Designing a minibinder against peptide-methionine (R)-S-oxide reductase

The surface we are looking at, on peptide-methionine (R)-S-oxide reductase, is made of several loops and the short strands between them. It presents aromatic rings, exposed backbone and a scattering of charged side chains, and a 63-residue minibinder lies across it. Every structure and every verdict on binding here is computed, and none is measured.

Here is the target: MTQQKTEEEWRAVLTPEQFRVLRQKGTEMPYSGEYTKTREEGVYRCAGCQTPLYTSGTKFDACGWCSFYDAIPGAVGRHPDPDGHRVEIVCNACGGHLGHVFKGEGFGNPTDERHCVNSISLKFQPGDV

And here is the starting binder: SMDKINKKGVRLLAKRMKEAMKKNPEASNQELYLTHEREALEIYKKYGLTEEEQERLDPYVQP

Here is the predicted structure of the unmutated complex.
């Protein structure tokens, strides 16, 4: 399993934008992400630690970021924001910031959830799933 | 309620962005970003949101 890195070790192996988002809880600009419009089959892994997080089968179109209606079991953690309005989602293995999850929005998917995820937090591995 | 507005607003924004991409399939990322910001602002105006309420509309303007 991935060793737990210090923040300086993370800074050494991540691009500046990956670090800003995964470690400092930043947000990429809408529509700037590599995977925002991707429909290819495969697995989305944490860009930091390579843990599989989402499969392409749960990806759907919403707004200017990647949207998934479900995660690979056990892969994604949830933490309410301090302000009480949003629920942050993170990679359970390394704590990397992914974005936020929203419930009850009525997009018609099986879970009625939207994991709204920064593309820079992910690495896509193509392949039949 | 604010939750109901957020839920309707994000679906409306998603629909408008899909329509915008159909009308301009070659839009740059910057053009899409500006359209997204403009459409979000229009939705804020539609629901008469205060500045405080707009700060809580994460689904419209950030993940």
């Amino acid at each position: 399993m991935t060793q737990q890195k210090t923040e300086e070790e993370w800074r050494a192996v991540l691009t500046p934008e990956q670090f800003r988002v995964l470690r400092q809880k930043g947000t990429e600009m809408p529509y700037s992400g590599e995977y925002t419009k991707t429909r290819e089959e495969g697995v989305y892994r944490c860009a930091g630690c390579q843990t599989p997080l989402y499969t392409s089968g749960t990806k759907f179109d919403a707004c200017g970021w990647c949207s998934f209606y479900d995660a690979i079991p056990g892969a994604v953690g949830r933490h309410p924001d301090p302000d009480g309005h949003r629920v942050e989602i993170v990679c359970n293995a390394c704590g990397g910031h992914l974005g936020h999850v929203f419930k009850g929005e009525g997009f018609g998917n099986p879970t009625d959830e939207r994991h709204c995820v920064n593309s820079i937090s992910l690495k896509f591995q193509p392949g039949d799933v | 309620s604010m939750d109901k507005i957020n839920k309707k607003g994000v679906r409306l924004l998603a629909k408008r962005m899909k329509e915008a991409m159909k009308k301009n399939p070659e839009a740059s990322n910057q053009e899409l970003y500006l359209t997204h910001e403009r459409e979000a602002l229009e939705i804020y105006k539609k629901y008469g949101l205060t500045e405080e309420e707009q700060e809580r509309l994460d689904p419209y303007v950030q993940p």

The binder has three helices and a short tail. Its first helix lies along the target's Gly104 to Phe107 loop and reaches Ala62 and Cys63. Its second covers the target's Met29, Pro30 and Tyr31. Its third meets the target's His85, Arg86 and Phe102, and the tail ends by the target's Thr27 and Trp65. Each trial makes a substitution in the reference, the best design so far, and is judged against it. We begin with the starting binder in that role.

Our first mutant is p.Asn29His, and its predicted classification is strongly affinity-reducing. In the reference, Asn29 of the binder's second helix rests against the target's Tyr31 and hydrogen bonds to its backbone. With histidine, the model cannot place the binder reliably. Histidine can make hydrogen bonds too, but its ring is larger and holds its polar atoms differently, so I infer that it fits poorly where the small amide sits.

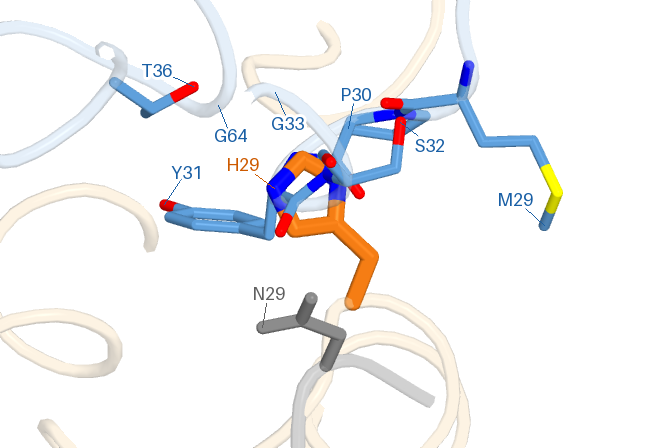
Here p.Asn29His is laid onto the earlier design's pose near the target's Pro30 and Tyr31, with the old side chain gray, the new one orange and target residues blue. Throughout, dashed lines are the polar contacts of just the one model drawn; a bond that most other predictions lack is treated as absent in the text.

Next, p.Arg11Asp on the target is a probable impairment, and a large one. Arg11, in the binder's first helix, lies along the target's Glu105, Gly106 and Phe107 and hydrogen bonds to the backbone of Glu105. The aspartate variant has no trustworthy pose. A short acid cannot match arginine's reach or donate that bond, and it would bring negative charge toward a glutamate; any of these could contribute.

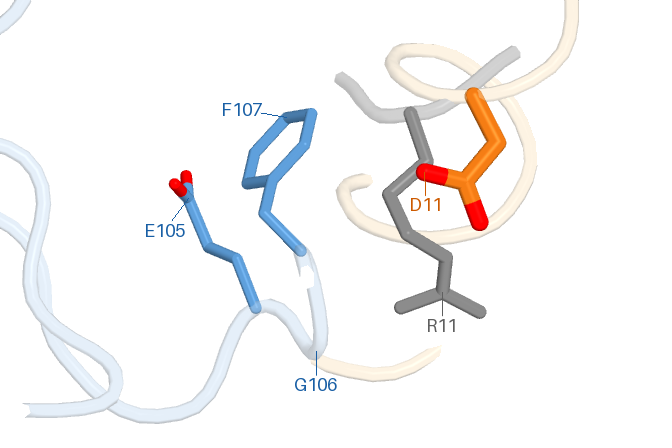
This view shows p.Arg11Asp beside the target's Glu105, Gly106 and Phe107.

Variant p.Pro59Ala behaves in the prediction as a greatly improved binder. Pro59, in the binder's third helix, only grazes the target's Phe102, Glu105 and Arg114. Alanine instead settles against the target's Arg86 and makes a backbone hydrogen bond to it. Next door, the binder's Tyr60 gains contact with the target's Phe102 and Glu105 and a backbone hydrogen bond to Arg114, while the binder's Gln62 leaves Arg86. Removing proline's rigid ring plausibly lets this whole stretch seat itself better. We carry this variant forward as the reference.

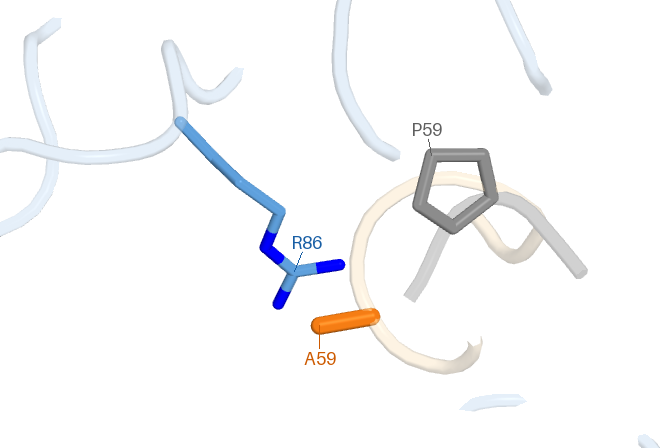
The old binder is laid onto the new pose to show p.Pro59Ala by the target's Arg86.

With p.Val61Pro, we get a worse predicted binder. Val61, also in the third helix, touches the target's Cys63 and makes a backbone hydrogen bond to Arg114. Proline keeps the bond but loses Cys63. The binder's tail picks up backbone hydrogen bonds to the target's Arg86 and Thr27, but Ala59 stops resting on Arg86, Tyr60 loses its bond to Arg114, and Gln62 slips off Thr27. The ring appears to disturb some of the seating we have just gained.

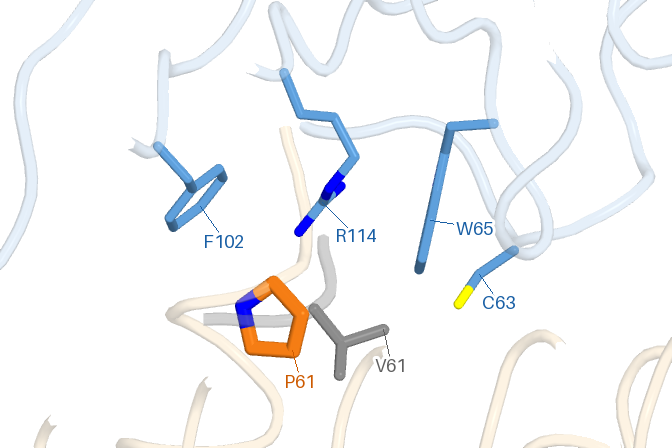
Here is p.Val61Pro among the target's Cys63, Trp65, Phe102 and Arg114.

For mutant p.Pro63Val, the computed classification is sharply affinity-reducing. Pro63, the binder's terminal residue, nestles among the target's Thr27, Trp65, Cys116, Val117 and Asn118. Valine gives up Val117 and Asn118, while adding Gly99 and backbone hydrogen bonds to Arg86 and His100. Upstream, the binder's Ala59 loses its bond to Arg86, Tyr60 leaves Glu105, and Val61 leaves Cys63. Proline's compact ring probably fits this hollow in a way that also positions the preceding residues. Notice that new hydrogen bonds need not mean a better design.

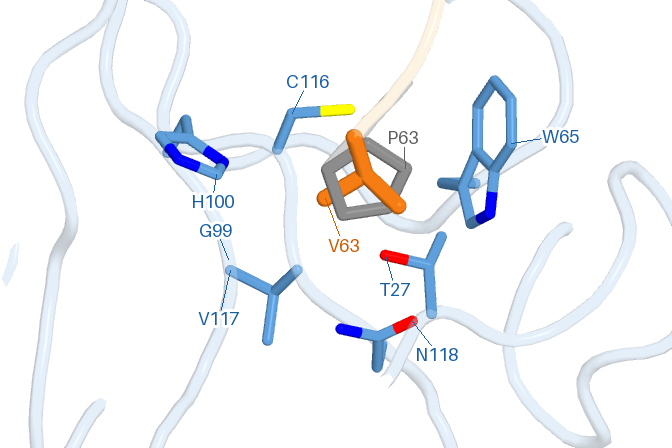
This close-up shows p.Pro63Val with the target's Thr27, Trp65, His100 and Cys116.

At the same position, p.Pro63Asp on the target is a probable severe impairment. Proline's contacts around the target's Trp65 and Cys116 give way to a complex too uncertain to interpret. Burying a charge there would be costly, but uncharged valine also fares badly, so the likelier common explanation is the loss of proline's shape and restraint.

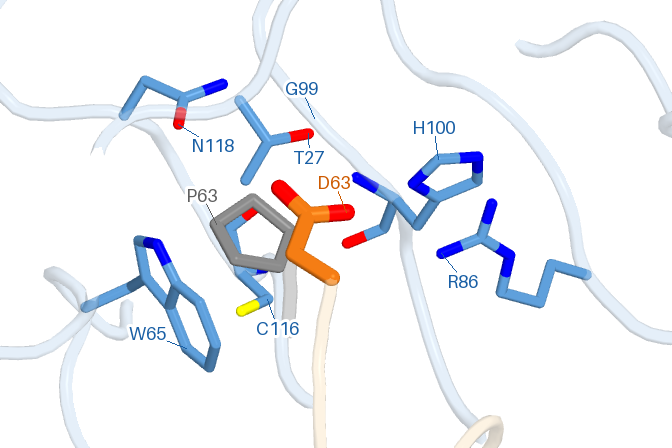
We see p.Pro63Asp near the target's Thr27, Trp65, Arg86 and Cys116.

Variant p.Leu32Ile is modelled as a badly compromised binder. Leu32, in the binder's second helix, touches the target's Tyr31 and Lys37, and isoleucine retains only Tyr31. The binder's Asn29 also loses both its packing and its hydrogen bond with Tyr31, and Gln62 loses the target's Thr27. Isoleucine is leucine's isomer but branches closer to the backbone, which may be enough to shift the helix and dislodge the asparagine.

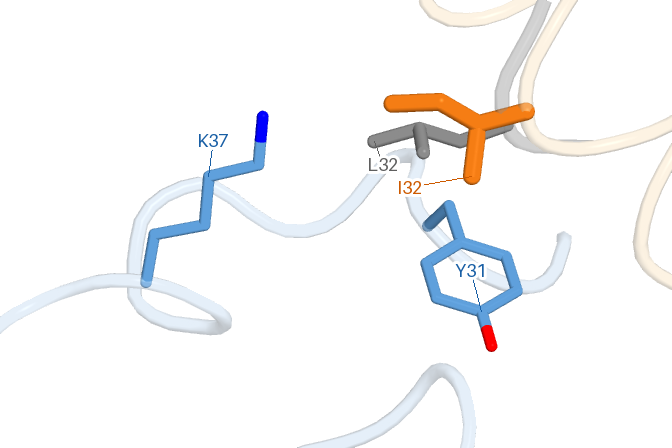
This is p.Leu32Ile beside the target's Tyr31 and Lys37.

For p.Ala27Met, the prediction is essentially no change in binding. Ala27 sits in a binder loop and just brushes the target's Lys37, while methionine finds no lasting contact. A longer hydrophobic side chain seems to offer little when it has nothing to lie against.

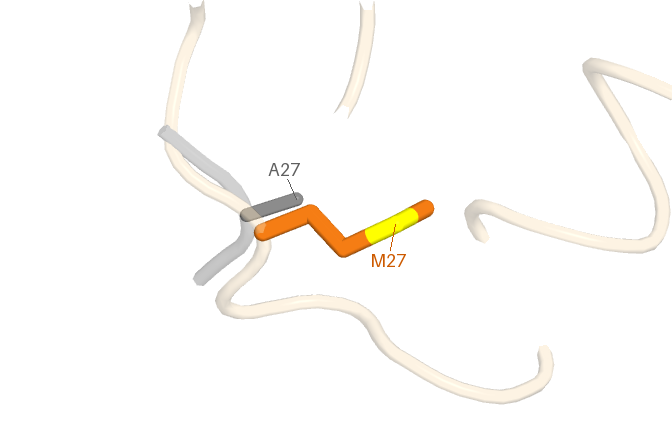
The view of p.Ala27Met has no target residue close enough to draw.

Mutant p.Val10Asp has a predicted classification of heavily affinity-reducing. Val10, in the binder's first helix, packs against the target's Glu105 and Phe107. With aspartate, no dependable arrangement of the two proteins emerges. An acid is presumably a poor replacement for a nonpolar group lying on a phenyl ring, especially with a glutamate alongside.

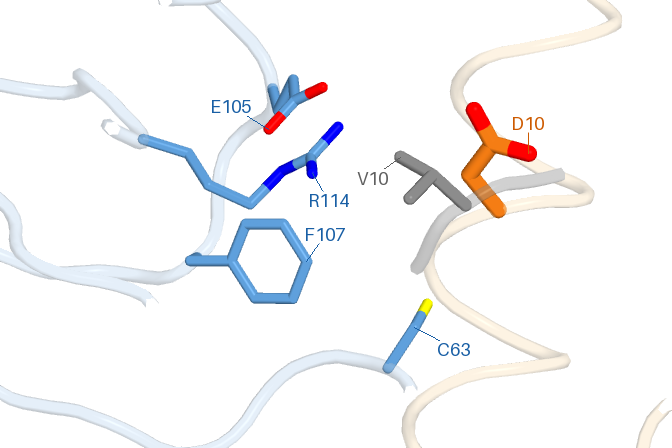
Here p.Val10Asp is laid onto the earlier design's pose near the target's Glu105 and Phe107.

Staying there, p.Val10Gln on the target is a probable major impairment. Again, valine's packing on the target's Glu105 and Phe107 gives way to an unresolved pose. Glutamine is neutral, so charge repulsion cannot explain both results. Together they suggest that this spot needs a compact, nonpolar side chain.

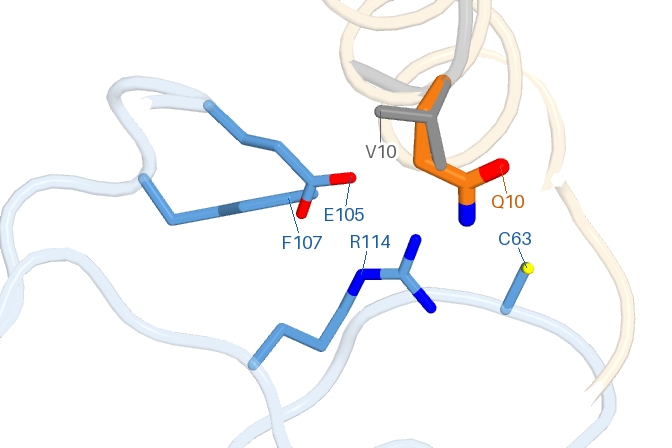
This view places p.Val10Gln among the target's Cys63, Glu105, Phe107 and Arg114.

Variant p.Ala14Val is predicted to behave much like the reference. Ala14, further along the first helix, touches the target's Ala62 and Phe107; valine keeps both and adds Cys63. The binder's Met17 also gains Cys63, and its Lys18 reaches the target's Asp61. In exchange, the binder's Arg11, His36 and Val61 lose the target's Gly106, Pro30 and Cys63, respectively. Gains and losses apparently cancel, and we keep alanine.

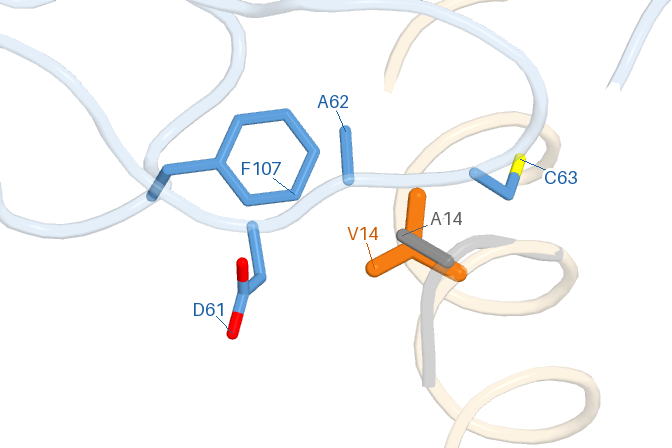
Here is p.Ala14Val with the target's Asp61, Ala62, Cys63 and Phe107.

With p.Gln62Phe, we have a much worse binder by prediction. Gln62, in the binder's tail, lies against the target's Thr27 and Trp65. Phenylalanine might seem a natural partner for tryptophan, yet the model finds no convincing pose. My inference is that the rigid ring is too bulky here.

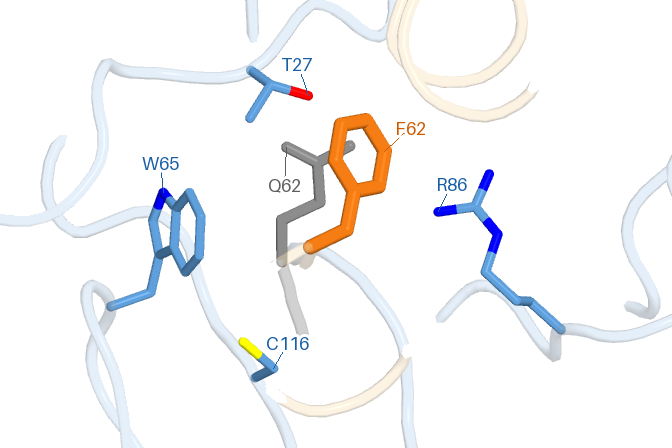
We see p.Gln62Phe among the target's Thr27, Trp65, Arg86 and Cys116.

For mutant p.Ala59Glu, the predicted classification is affinity-enhancing. Like alanine, glutamate rests on the target's Arg86 and makes a backbone hydrogen bond to it. What is new is a like charge near the target's Asp83, which would ordinarily be unfavorable. General attraction to the arginine might help, but no salt bridge is seen, and the contacts do not explain the gain. This variant becomes the reference.

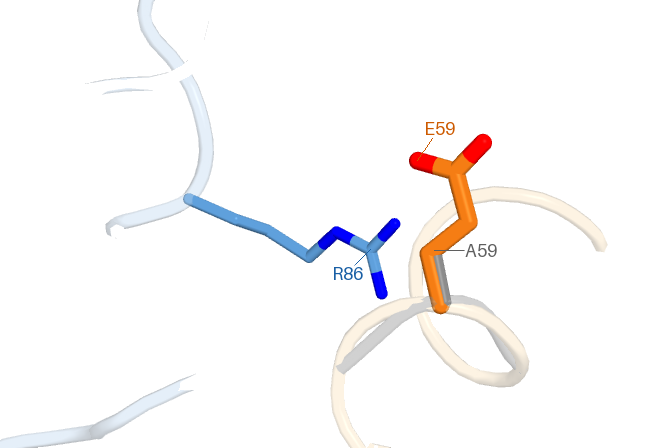
This close-up shows p.Ala59Glu next to the target's Arg86.

Now p.Glu51Pro on the target is a probable wash. Neither residue holds a contact with the target from this position in the binder's third helix. Elsewhere, the binder's Val61 gains the target's Trp65, while its Val10 and Tyr60 lose Glu105. Proline may be tolerated because it lies away from the interface, and we keep glutamate.

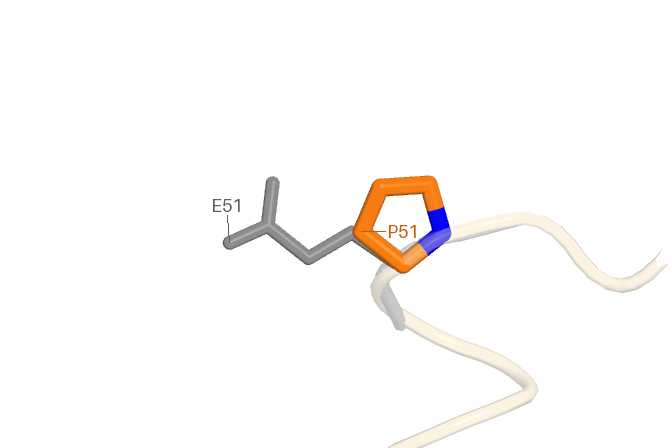
Here p.Glu51Pro appears with no target residue near enough to draw.

Variant p.Gln62Ser behaves in the model as a binder roughly equivalent to the reference. Serine stays against the target's Trp65 but gives up glutamine's contact with Thr27. That contact therefore looks dispensable, and the position seems to accept a smaller polar residue more readily than a large aromatic one. Glutamine stays.

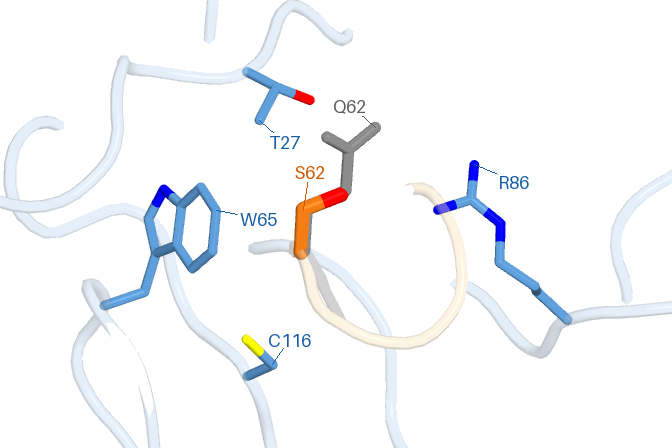
This is p.Gln62Ser near the target's Thr27, Trp65, Arg86 and Cys116.

With p.Lys4Glu, we see no appreciable change in predicted binding. Neither lysine nor glutamate, early in the binder's first helix, keeps in touch with the target, which probably explains why reversing the charge matters so little. The reference stands.

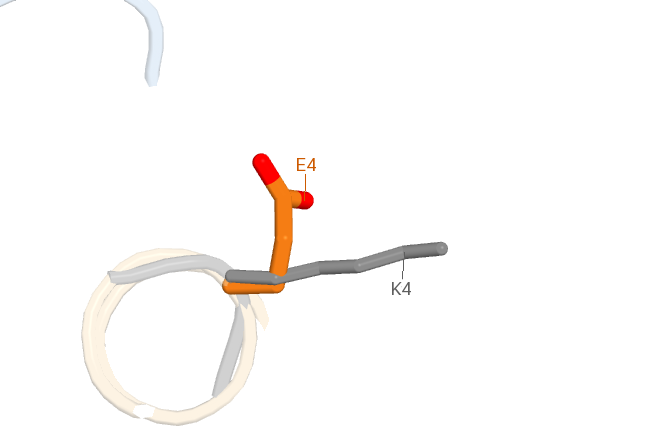
The view of p.Lys4Glu includes no target residue, as none is close enough.

The best design overall thus differs from the start by p.Pro59Glu alone, reached by way of alanine. It is predicted to bind far better than the starting design, and its modelled interface is confident.

Here is its sequence: SMDKINKKGVRLLAKRMKEAMKKNPEASNQELYLTHEREALEIYKKYGLTEEEQERLDEYVQP

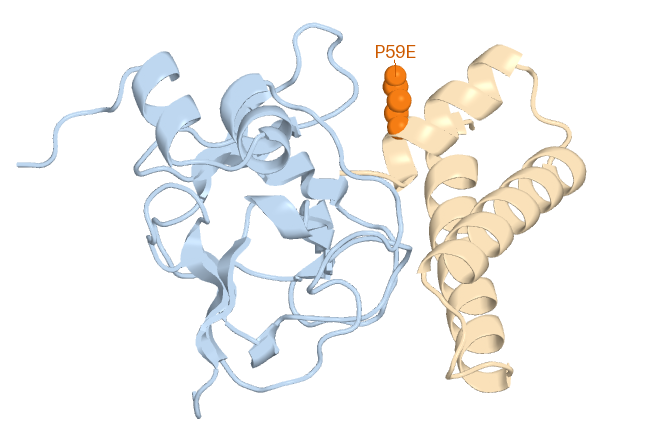
The whole final complex has the target in pale blue, the binder in pale orange and the p.Pro59Glu side chain as orange spheres.

So what does this target want from a binder? Along its Glu105 to Phe107 loop, the predictions favor compact, nonpolar Val10 and the long, hydrogen-bonding Arg11, with alanine or valine at binder position 14. At the target's Tyr31, they favor the binder's small amide Asn29 and the particular shape of Leu32. Toward the target's Arg86, they prefer glutamate at binder position 59, then alanine, with Tyr60 and Val61 making backbone bonds to the target's Arg114. Around the target's Trp65, they favor a polar residue of modest size at binder position 62 and a terminal proline.

In the binder, the predictions argue against polar replacements for Val10, aspartate at 11, histidine at 29, isoleucine at 32, proline at 59 or 61, a bulky ring at 62, and valine or aspartate at 63. Positions 4, 27 and 51 tolerate the substitutions tried but gain nothing from them. Above all, the predictions favor keeping the close fits of the first two helices and the terminal proline, while letting the end of the third helix settle against the target's arginines.